# Tuning a helical minibinder against a clostridial methyltransferase

The target is 5-methyltetrahydrofolate--homocysteine methyltransferase from an unclassified Clostridium, possibly just one domain of it: MNIYIDFQFKIKKDEVISKLSYYNKFLKPNECNLIFNSLLPVLYEYANPYGVFKSEKNSKISVTDKYDYTIFCAVTLGNSISKKIDELFDKKDIKSALVLDSMAVFYLFEVASQLFEKIYKKASKLNLGLTPRISPGNKNFPLKYQKYIIDILKNEGPLDIKAEESFMLNPIYSMAYLYGADSKLALNKLDHSCDNCKNKDSCNIKKGLI

The starting design is a 72-residue minibinder: MSEELLEIIKAMIKEIKKHIPHLTDHQLKKFLKAVEALAKFESDGGSSEEDLLYVLRELRLAAIYIRINIGP

This is the structural model for those sequences.
């Protein structure tokens, strides 16, 4: 099992602020920018990024059983950041709580993107292409499979993530997901499918690789 | 202030509504309870800011789930 803790502290201010635009009556962009800058040290101090992946040959799981390998993945920012955000809500500092929440979500995505880079490097050396990311809670991959992924990863080493009775993860800023890996797959470096996106000027490929 | 909290809650409900088909039964039940609590607050002339903060925290859990599992 491959364990990583040394992620680059990197988040895109513009992405965080753009997702907060729905609160413009309450949280003006100039105010949001100032709060963002003040909360960068807080995110750095309280987020404890952790990423893990494990390959399994001839996995039984149906969404990847047509590929030679399944790559089980999990990432988390740990509990300290979620506790800090809860404290901000409890103190009625709602603006800071909302900004820090958004920052944590985007940092989690960045951690997952950096983990993908490591997975891609190892798979490429073995001439294995990867499927797009396969997350529980979609179509034919129910949310109950979050527990399955976490249990597989816990068998091999320390992982302070658990699937709750609702199948949501604890800590809440966590993800569990898969890749299929196979020599018959192309060596394209895409973390998620664009379904042959024809609108390249607004394409999420740039957002997903950043 | 209660008016600011109310506006935030309404914005969060609007965002979550776009993704109702992706919610689990558990999350949908929690979302509907939060919407019901908001409706009672508005009809009863307002409960405390503590009640609105409770609604906000329940909605936040659904919003986080959506952003993490649907957002990329």
């Amino acid at each position: 099992m491959n364990i990583y803790i040394d992620f680059q502290f990197k988040i895109k201010k513009d992405e965080v602020i753009s997702k907060l635009s729905y609160y413009n009556k309450f949280l003006k962009p100039n105010e949001c920018n100032l709060i963002f800058n003040s909360l960068l040290p807080v995110l750095y101090e309280y987020a404890n990024p952790y990423g893990v992946f494990k390959s399994e040959k001839n996995s039984k799981i149906s969404v990847t059983d047509k590929y030679d390998y399944t790559i089980f993945c999990a990432v988390t920012l740990g509990n300290s950041i979620s506790k800090k955000i809860d404290e901000l809500f409890d103190k009625k500092d709602i603006k800071s709580a909302l900004v820090l929440d958004s920052m944590a979500v985007f940092y989690l995505f960045e951690v997952a993107s950096q983990l993908f880079e490591k997975i891609y490097k190892k798979a490429s050396k073995l001439n294995l292409g990867l499927t797009p990311r396969i997350s529980p809670g979609n179509k034919n991959f129910p949310l109950k499979y979050q527990k399955y992924i976490i249990d597989i990863l816990k068998n091999e080493g320390p992982l302070d993530i658990k699937a709750e009775e609702s199948f949501m993860l604890n800590p809440i800023y966590s993800m569990a997901y898969l890749y299929g890996a196979d020599s018959k797959l192309a060596l394209n470096k895409l973390d998620h499918s664009c379904d042959n996106c024809k609108n390249k000027d607004s394409c999420n490929i740039k957002k997903g690789l950043i | 202030m209660s008016e600011e909290l109310l506006e935030i809650i309404k914005a969060m409900i609007k965002e979550i509504k776009k993704h109702i088909p992706h919610l689990t039964d558990h999350q949908l039940k929690k979302f509907l309870k939060a919407v019901e609590a908001l409706a009672k607050f508005e009809s009863d002339g307002g409960s405390s800011e503590e009640d609105l903060l409770y609604v906000l925290r329940e909605l936040r859990l659904a919003a986080i789930y959506i952003r993490i599992n649907i957002g990329p």

The binder's third helix lies across the target's acidic Asp86, Asp90 and Asp101 and hydrophobic side chains including Phe89, Ile94 and Met168. Its first helix meets the target's Tyr23 and Phe26, and the loop after that helix sits near the target's Leu143.

Every structure and binding verdict here comes from computation, with no experiment behind it. Each design is compared with its parent, the best design up to that point.

## The edges of the interface

Does the binder need the hydroxyl that Y65F removes? The model sees essentially no change, so the parent stays. Phe65 rests against the target's Leu143 and Met168 just as Tyr65 does, suggesting that the ring is what counts.

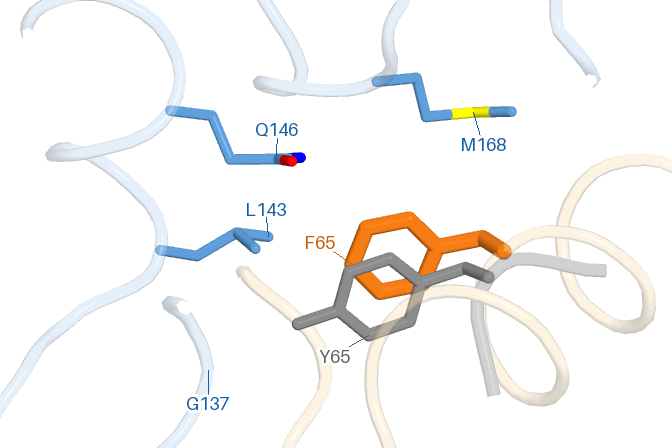
Y65F near the target's Leu143 and Met168, with the old side chain in gray, the new one in orange and target residues in blue. Only one of the repeated predictions is pictured each time, with dashes for its possible hydrogen bonds; the description keeps to bonds found in a majority of the models.

What do L5F, I8V and R57F do together? The design is predicted to bind worse. In the first helix, Phe5 adds contact with the target's Phe26, but the shorter Val8 no longer reaches its Ile94 and Leu98. Phe57 also gives up the arginine's salt bridge to the target's Asp90 and its contact with Phe89. Either loss could be responsible.

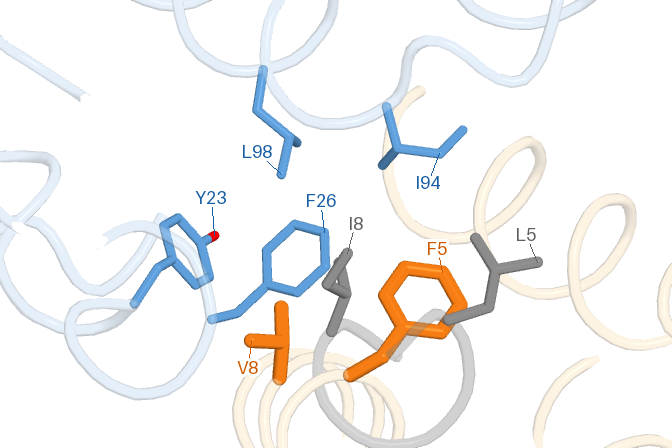
I8V and L5F among the target's Tyr23, Phe26, Ile94 and Leu98.

How about two new aspartates, T24D and E50D? They bring a predicted gain and become part of the parent. In the binder's loop, Asp24 settles against the target's Leu143, which threonine only grazes. Asp50 comes just within reach of the target's Lys92, a suitable partner for an acid. The binder's Asn69 also gains a hydrogen bond to the target's Gln146, and the credit cannot be divided.

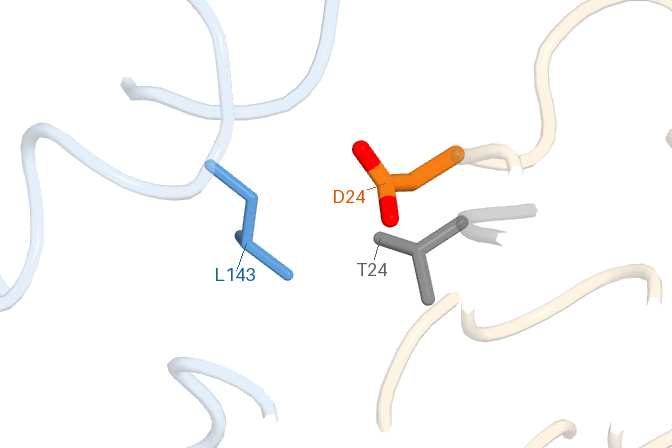
T24D beside the target's Leu143.

Do the smaller side chains of H22A and I66V matter? The modelled interaction gets weaker. Position 22 only brushes the target's Gly137 before and after, and position 66 has no lasting contact, so direct interactions explain little. The hydrogen bond from binder Asn69 to target Gln146 disappears, perhaps an indirect effect.

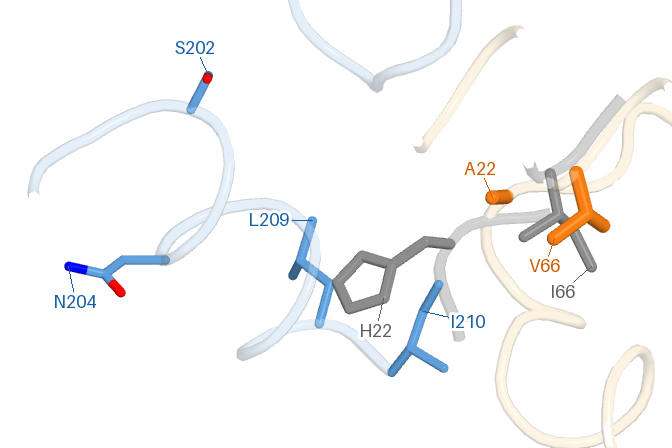
H22A and I66V, with the target's Ser202, Asn204, Leu209 and Ile210.

## Along the third helix

What does L53V do alone? It is predicted to stabilize the complex and is carried forward. Leucine touches the target's Lys92 and Ile94, while valine keeps only Lys92. The contacts don't account for the improvement, though it can be assigned to this mutation.

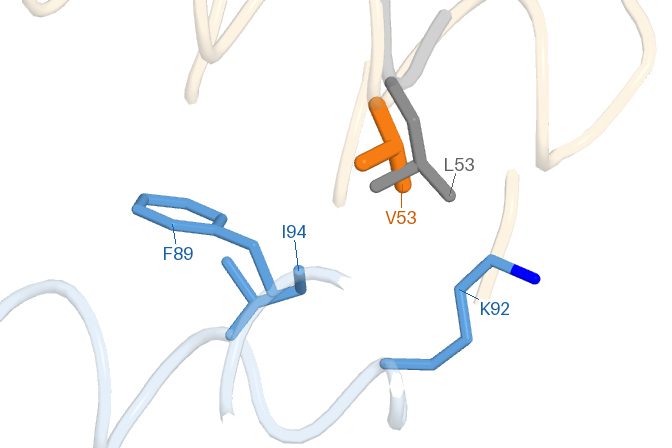
L53V next to the target's Phe89, Lys92 and Ile94.

How does the binder respond to E15R, D24E and R57E? By the model, it is less likely to bind. Arg15 loses touch with the target's Tyr22, while Glu24 lies against its Leu143. The likeliest cost is at position 57, where an arginine paired with the target's Asp86 and Asp90 becomes an acid close to Asp90, turning attraction into repulsion.

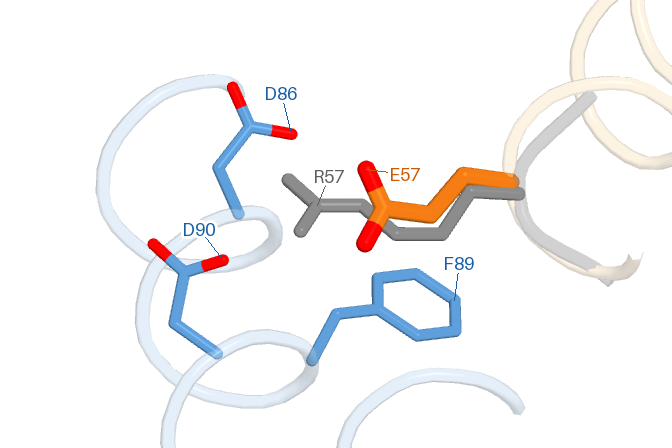
R57E facing the target's Asp86, Phe89 and Asp90.

What about uncharged replacements, E7V and R57N? The result is a predicted loss, and the binder shifts position. Val7 drops the glutamate's contact with the target's Phe26. Asn57 forms no salt bridges and scarcely reaches the target's Phe89, suggesting that merely avoiding a negative charge here is not enough.

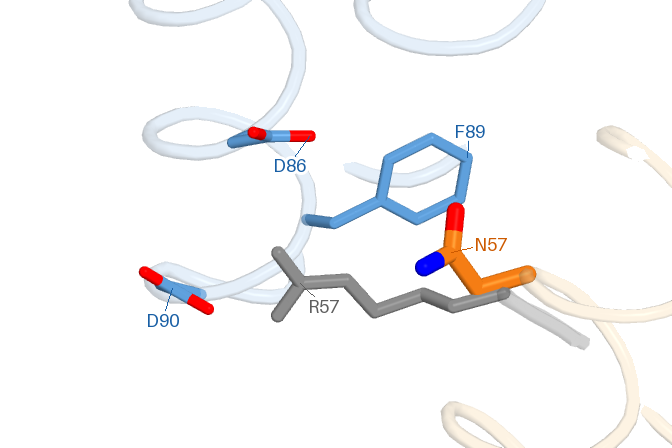
R57N near the target's Asp86, Phe89 and Asp90.

What comes of combining E15L, L56Y and N69L? The design is predicted to bind much worse, and it sits differently on the target. Leu15 retreats from the target's Tyr22 and Tyr23, and Tyr56 keeps its Phe89 but loses Ile94. The binder's Asn69 hydrogen-bonds to the target's Gln146 and the backbone of Pro136, which a leucine side chain cannot do. All three mutations may contribute.

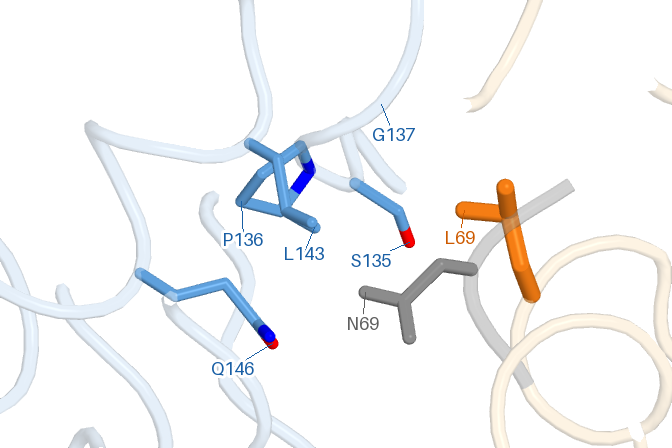
N69L beside the target's Ser135, Pro136, Gly137 and Gln146.

Where do H26E, I64A and I70T lead? They are predicted to destabilize the complex. Glu26 loosens contact with the target's Ser166, and Thr70 loses a marginal touch on its Gly137. The biggest local change is at position 64, where isoleucine fits against the target's Asp101, Ile172 and Tyr173. Alanine is probably too small to fill that space.

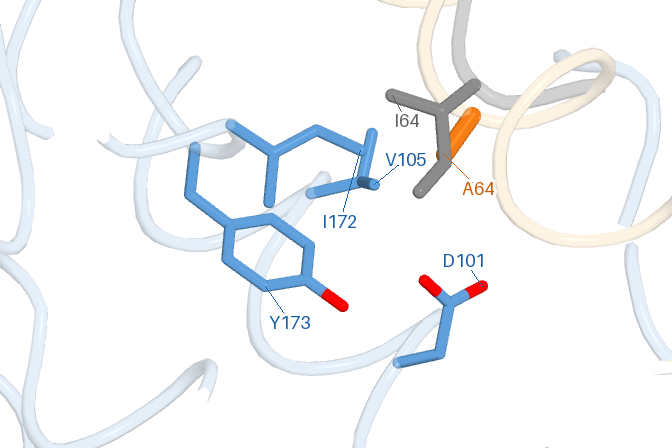
I64A among the target's Asp101, Val105, Ile172 and Tyr173.

## The first helix and the acidic patch

What happens when the first helix takes L5F, A11Q and K18E? The modelled interaction gets stronger, making this the new parent. Phe5 holds the target's Ile94 and adds Lys92. Gln11 extends beyond alanine's reach to lie against the target's Tyr23 and Leu209, while Glu18 makes no lasting contact.

The binder's Met12 and Glu15 also engage the target's C-terminal tail, with Glu15 hydrogen-bonding to the backbone of Leu209. This wider footprint may explain the gain. L5F has now appeared with opposite outcomes, so its own effect is unclear.

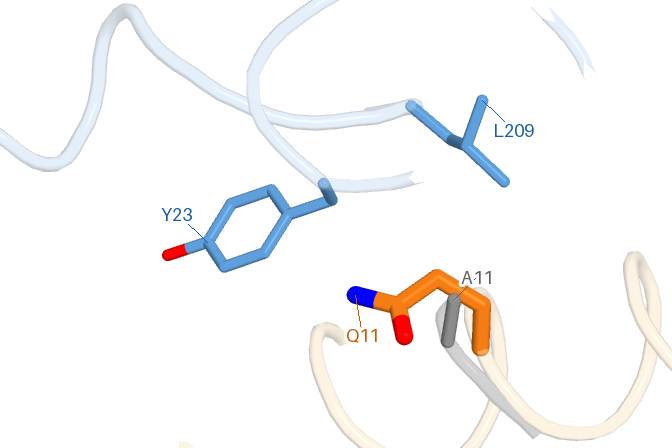
A11Q with the target's Tyr23 and Leu209.

How do E4A, F5I and R60V fare? They give a predicted loss and move the binder. Ala4 cannot keep the salt bridge to the target's Lys95, and Ile5 lets go of its Lys92. The binder's Arg60 pairs with the target's Asp86 and Asp101, leans on Phe89 and hydrogen-bonds to Tyr173. Valine offers only faint contact in place of that network.

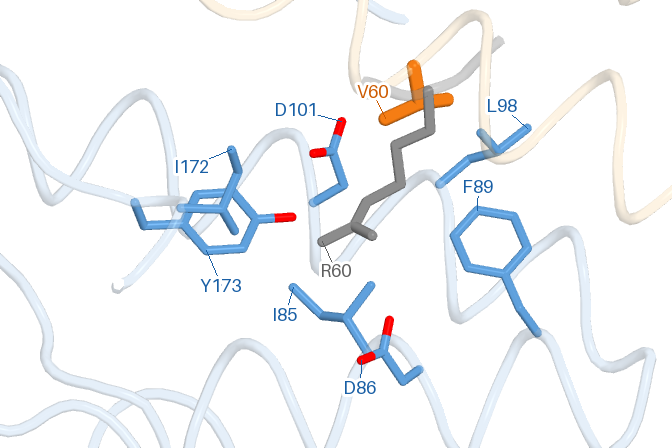
R60V amid the target's Asp86, Phe89, Asp101 and Tyr173.

What is the effect of E15I, R57K and R60E? The model makes this design far less likely to bind. Ile15 loses the hydrogen bonds to the backbone of the target's tail. Lys57 keeps the salt bridge to the target's Asp90 but not Asp86. Glu60 puts a negative charge beside the target's Asp101, probably adding repulsion to the loss of the arginine's bonds.

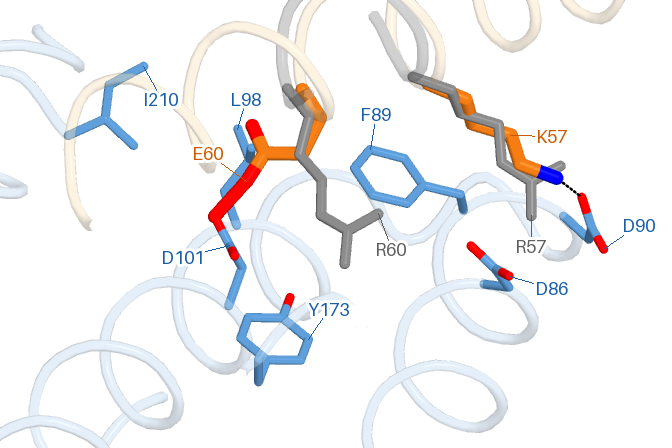
R60E and R57K facing the target's Asp86, Phe89, Asp90 and Asp101.

And M12L with R60A? The predicted loss is large. Leu12 lacks methionine's contacts with the target's Leu209 and Ile210, and Ala60 only skims its Phe89 and Leu98. No like charge is introduced this time, so losing the arginine's network may be costly in itself, although M12L could share the blame.

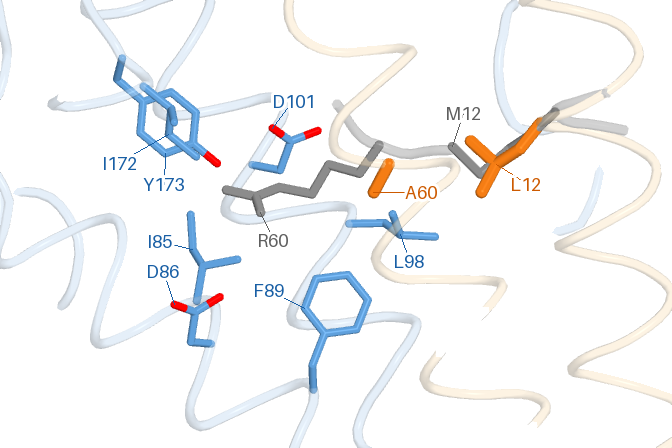
R60A and M12L, with the target's Asp86, Phe89, Leu98, Asp101 and Tyr173.

What do I8V, Q11R and R57S add up to? The modelled interaction gets much weaker, and the binder repositions. Val8 actually touches more of the target, adding Tyr23 and Leu98, and Arg11 trades the target's Leu209 for Tyr22, hydrogen-bonding to its backbone. But Ser57 leaves the interface, and the first helix loses contacts with the target's tail. Those losses apparently outweigh the additions.

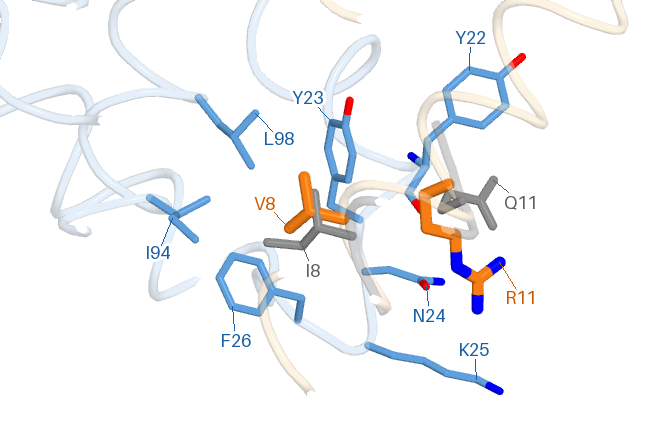
Q11R and I8V near the target's Tyr22, Tyr23, Phe26 and Leu98.

## The loop and the far end of the third helix

How does the site take D24E, R57E and I64K? This set is predicted to destabilize the complex greatly. Glu24 gains a hydrogen bond to the backbone of the target's Leu143, and Lys64 bonds with its Asp101 and Tyr173. Glu57, however, makes no lasting contact, and tail contacts are lost again. New polar bonds need not pay off, perhaps because a partly buried lysine must shed water to make them.

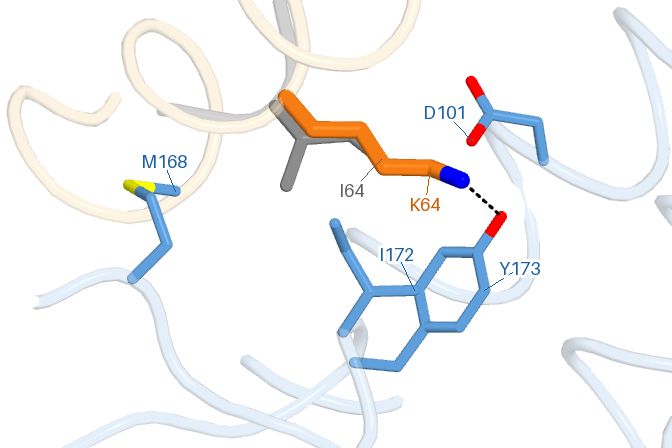
I64K among the target's Asp101, Met168, Ile172 and Tyr173.

What does A62L do by itself? The design is predicted to bind far worse. Neither residue makes lasting contact with the target, yet the binder's Met12 and Glu15 lose contacts with the target's tail. One possibility is that leucine crowds the binder's own helices and changes how they meet the site.

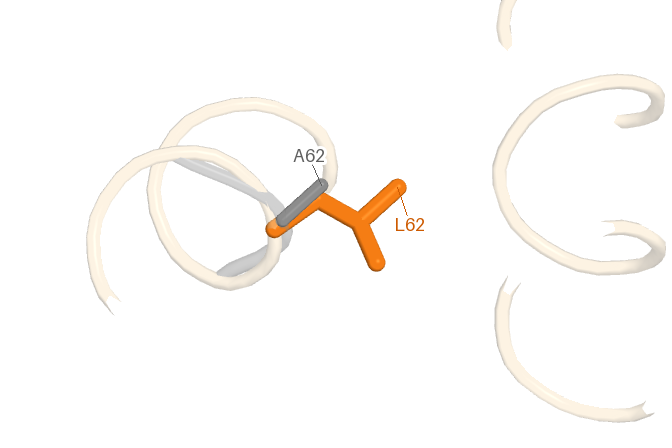
A62L, with no target residue close enough to be drawn.

What follows from D24M, R57H and N69H? The model shows a large loss and a displaced binder. Met24 still rests on the target's Leu143, but His57 has none of the arginine's contacts. His69 keeps the hydrogen bond to the target's Gln146 while losing Pro136 and Leu143, so it appears only a partial substitute for asparagine.

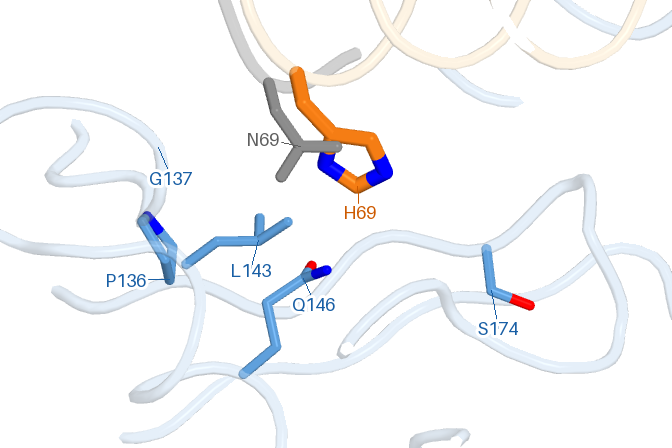
N69H beside the target's Pro136, Leu143 and Gln146.

How do V35I, Y65F and I70T work together? The design is predicted to bind better and replaces the parent. Phe65 keeps the target's Leu143 and Met168 and adds Phe167, which the binder's His26 now touches too. Neither Ile35 nor Thr70 has lasting target contact. Since Y65F alone was neutral in the starting design, the gain may depend on its partners or on earlier mutations.

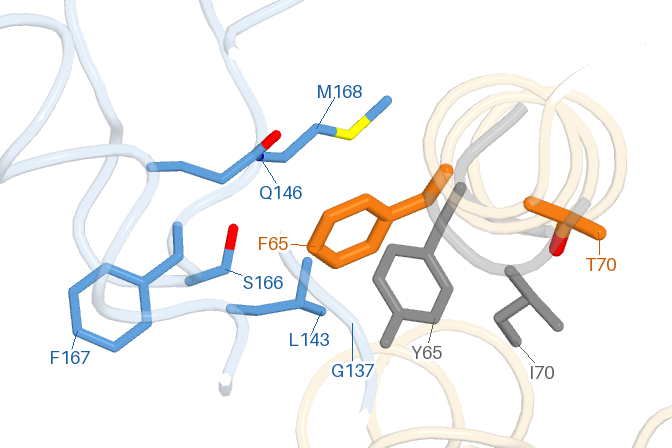
Y65F and I70T near the target's Gly137, Leu143, Phe167 and Met168.

## What the target wants

The best design carries L5F, A11Q, K18E, T24D, V35I, E50D, L53V, Y65F and I70T. It is predicted to bind far better than the start, with a confidently modelled interface.

Its sequence is: MSEEFLEIIKQMIKEIKEHIPHLDDHQLKKFLKAIEALAKFESDGGSSEDDLVYVLRELRLAAIFIRINTGP

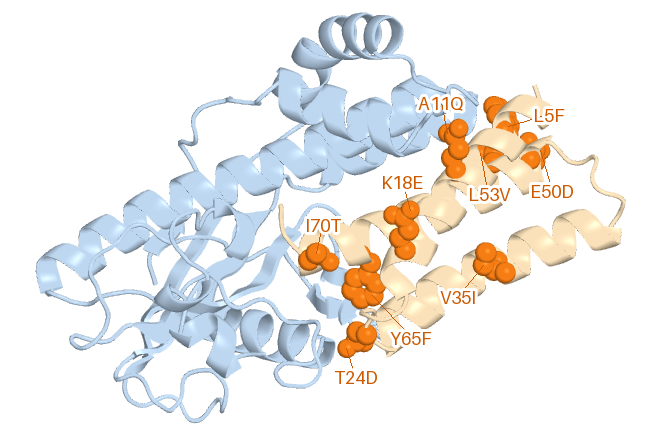
The whole final complex, with the target in pale blue, the binder in pale orange and side chains that differ from the start as orange spheres.

Above all, the predictions favor arginines at binder positions 57 and 60, whose long side chains lie against the target's Phe89 while pairing with Asp86, Asp90 and Asp101. Every design replacing either fares worse in the model, though always with other mutations present.

Hydrophobic binder residues flank them. Phe5, Val53 and Leu56 meet the target's Ile94, and Ile8 meets its Phe26. Further along, Ile64 sits against the target's Tyr173, Ile68 against Leu108 and Met175, and the ring of Phe65 against Leu143, Phe167 and Met168.

At the edges, the model favors polar binder residues: Asn69 for the target's Pro136 backbone and Gln146, Asp24 for the Leu143 backbone, and the acids Glu4, Glu49 and Asp50 for the target's Lys95 and Lys92. Contacts with the target's tail come and go, and are not among the best design's steady interactions.

The predictions argue against acidic or short side chains at binder positions 57 and 60, alanine or lysine at 64, and leucine or histidine at 69. They also favor keeping position 62 small, even though it has no lasting contact with the target.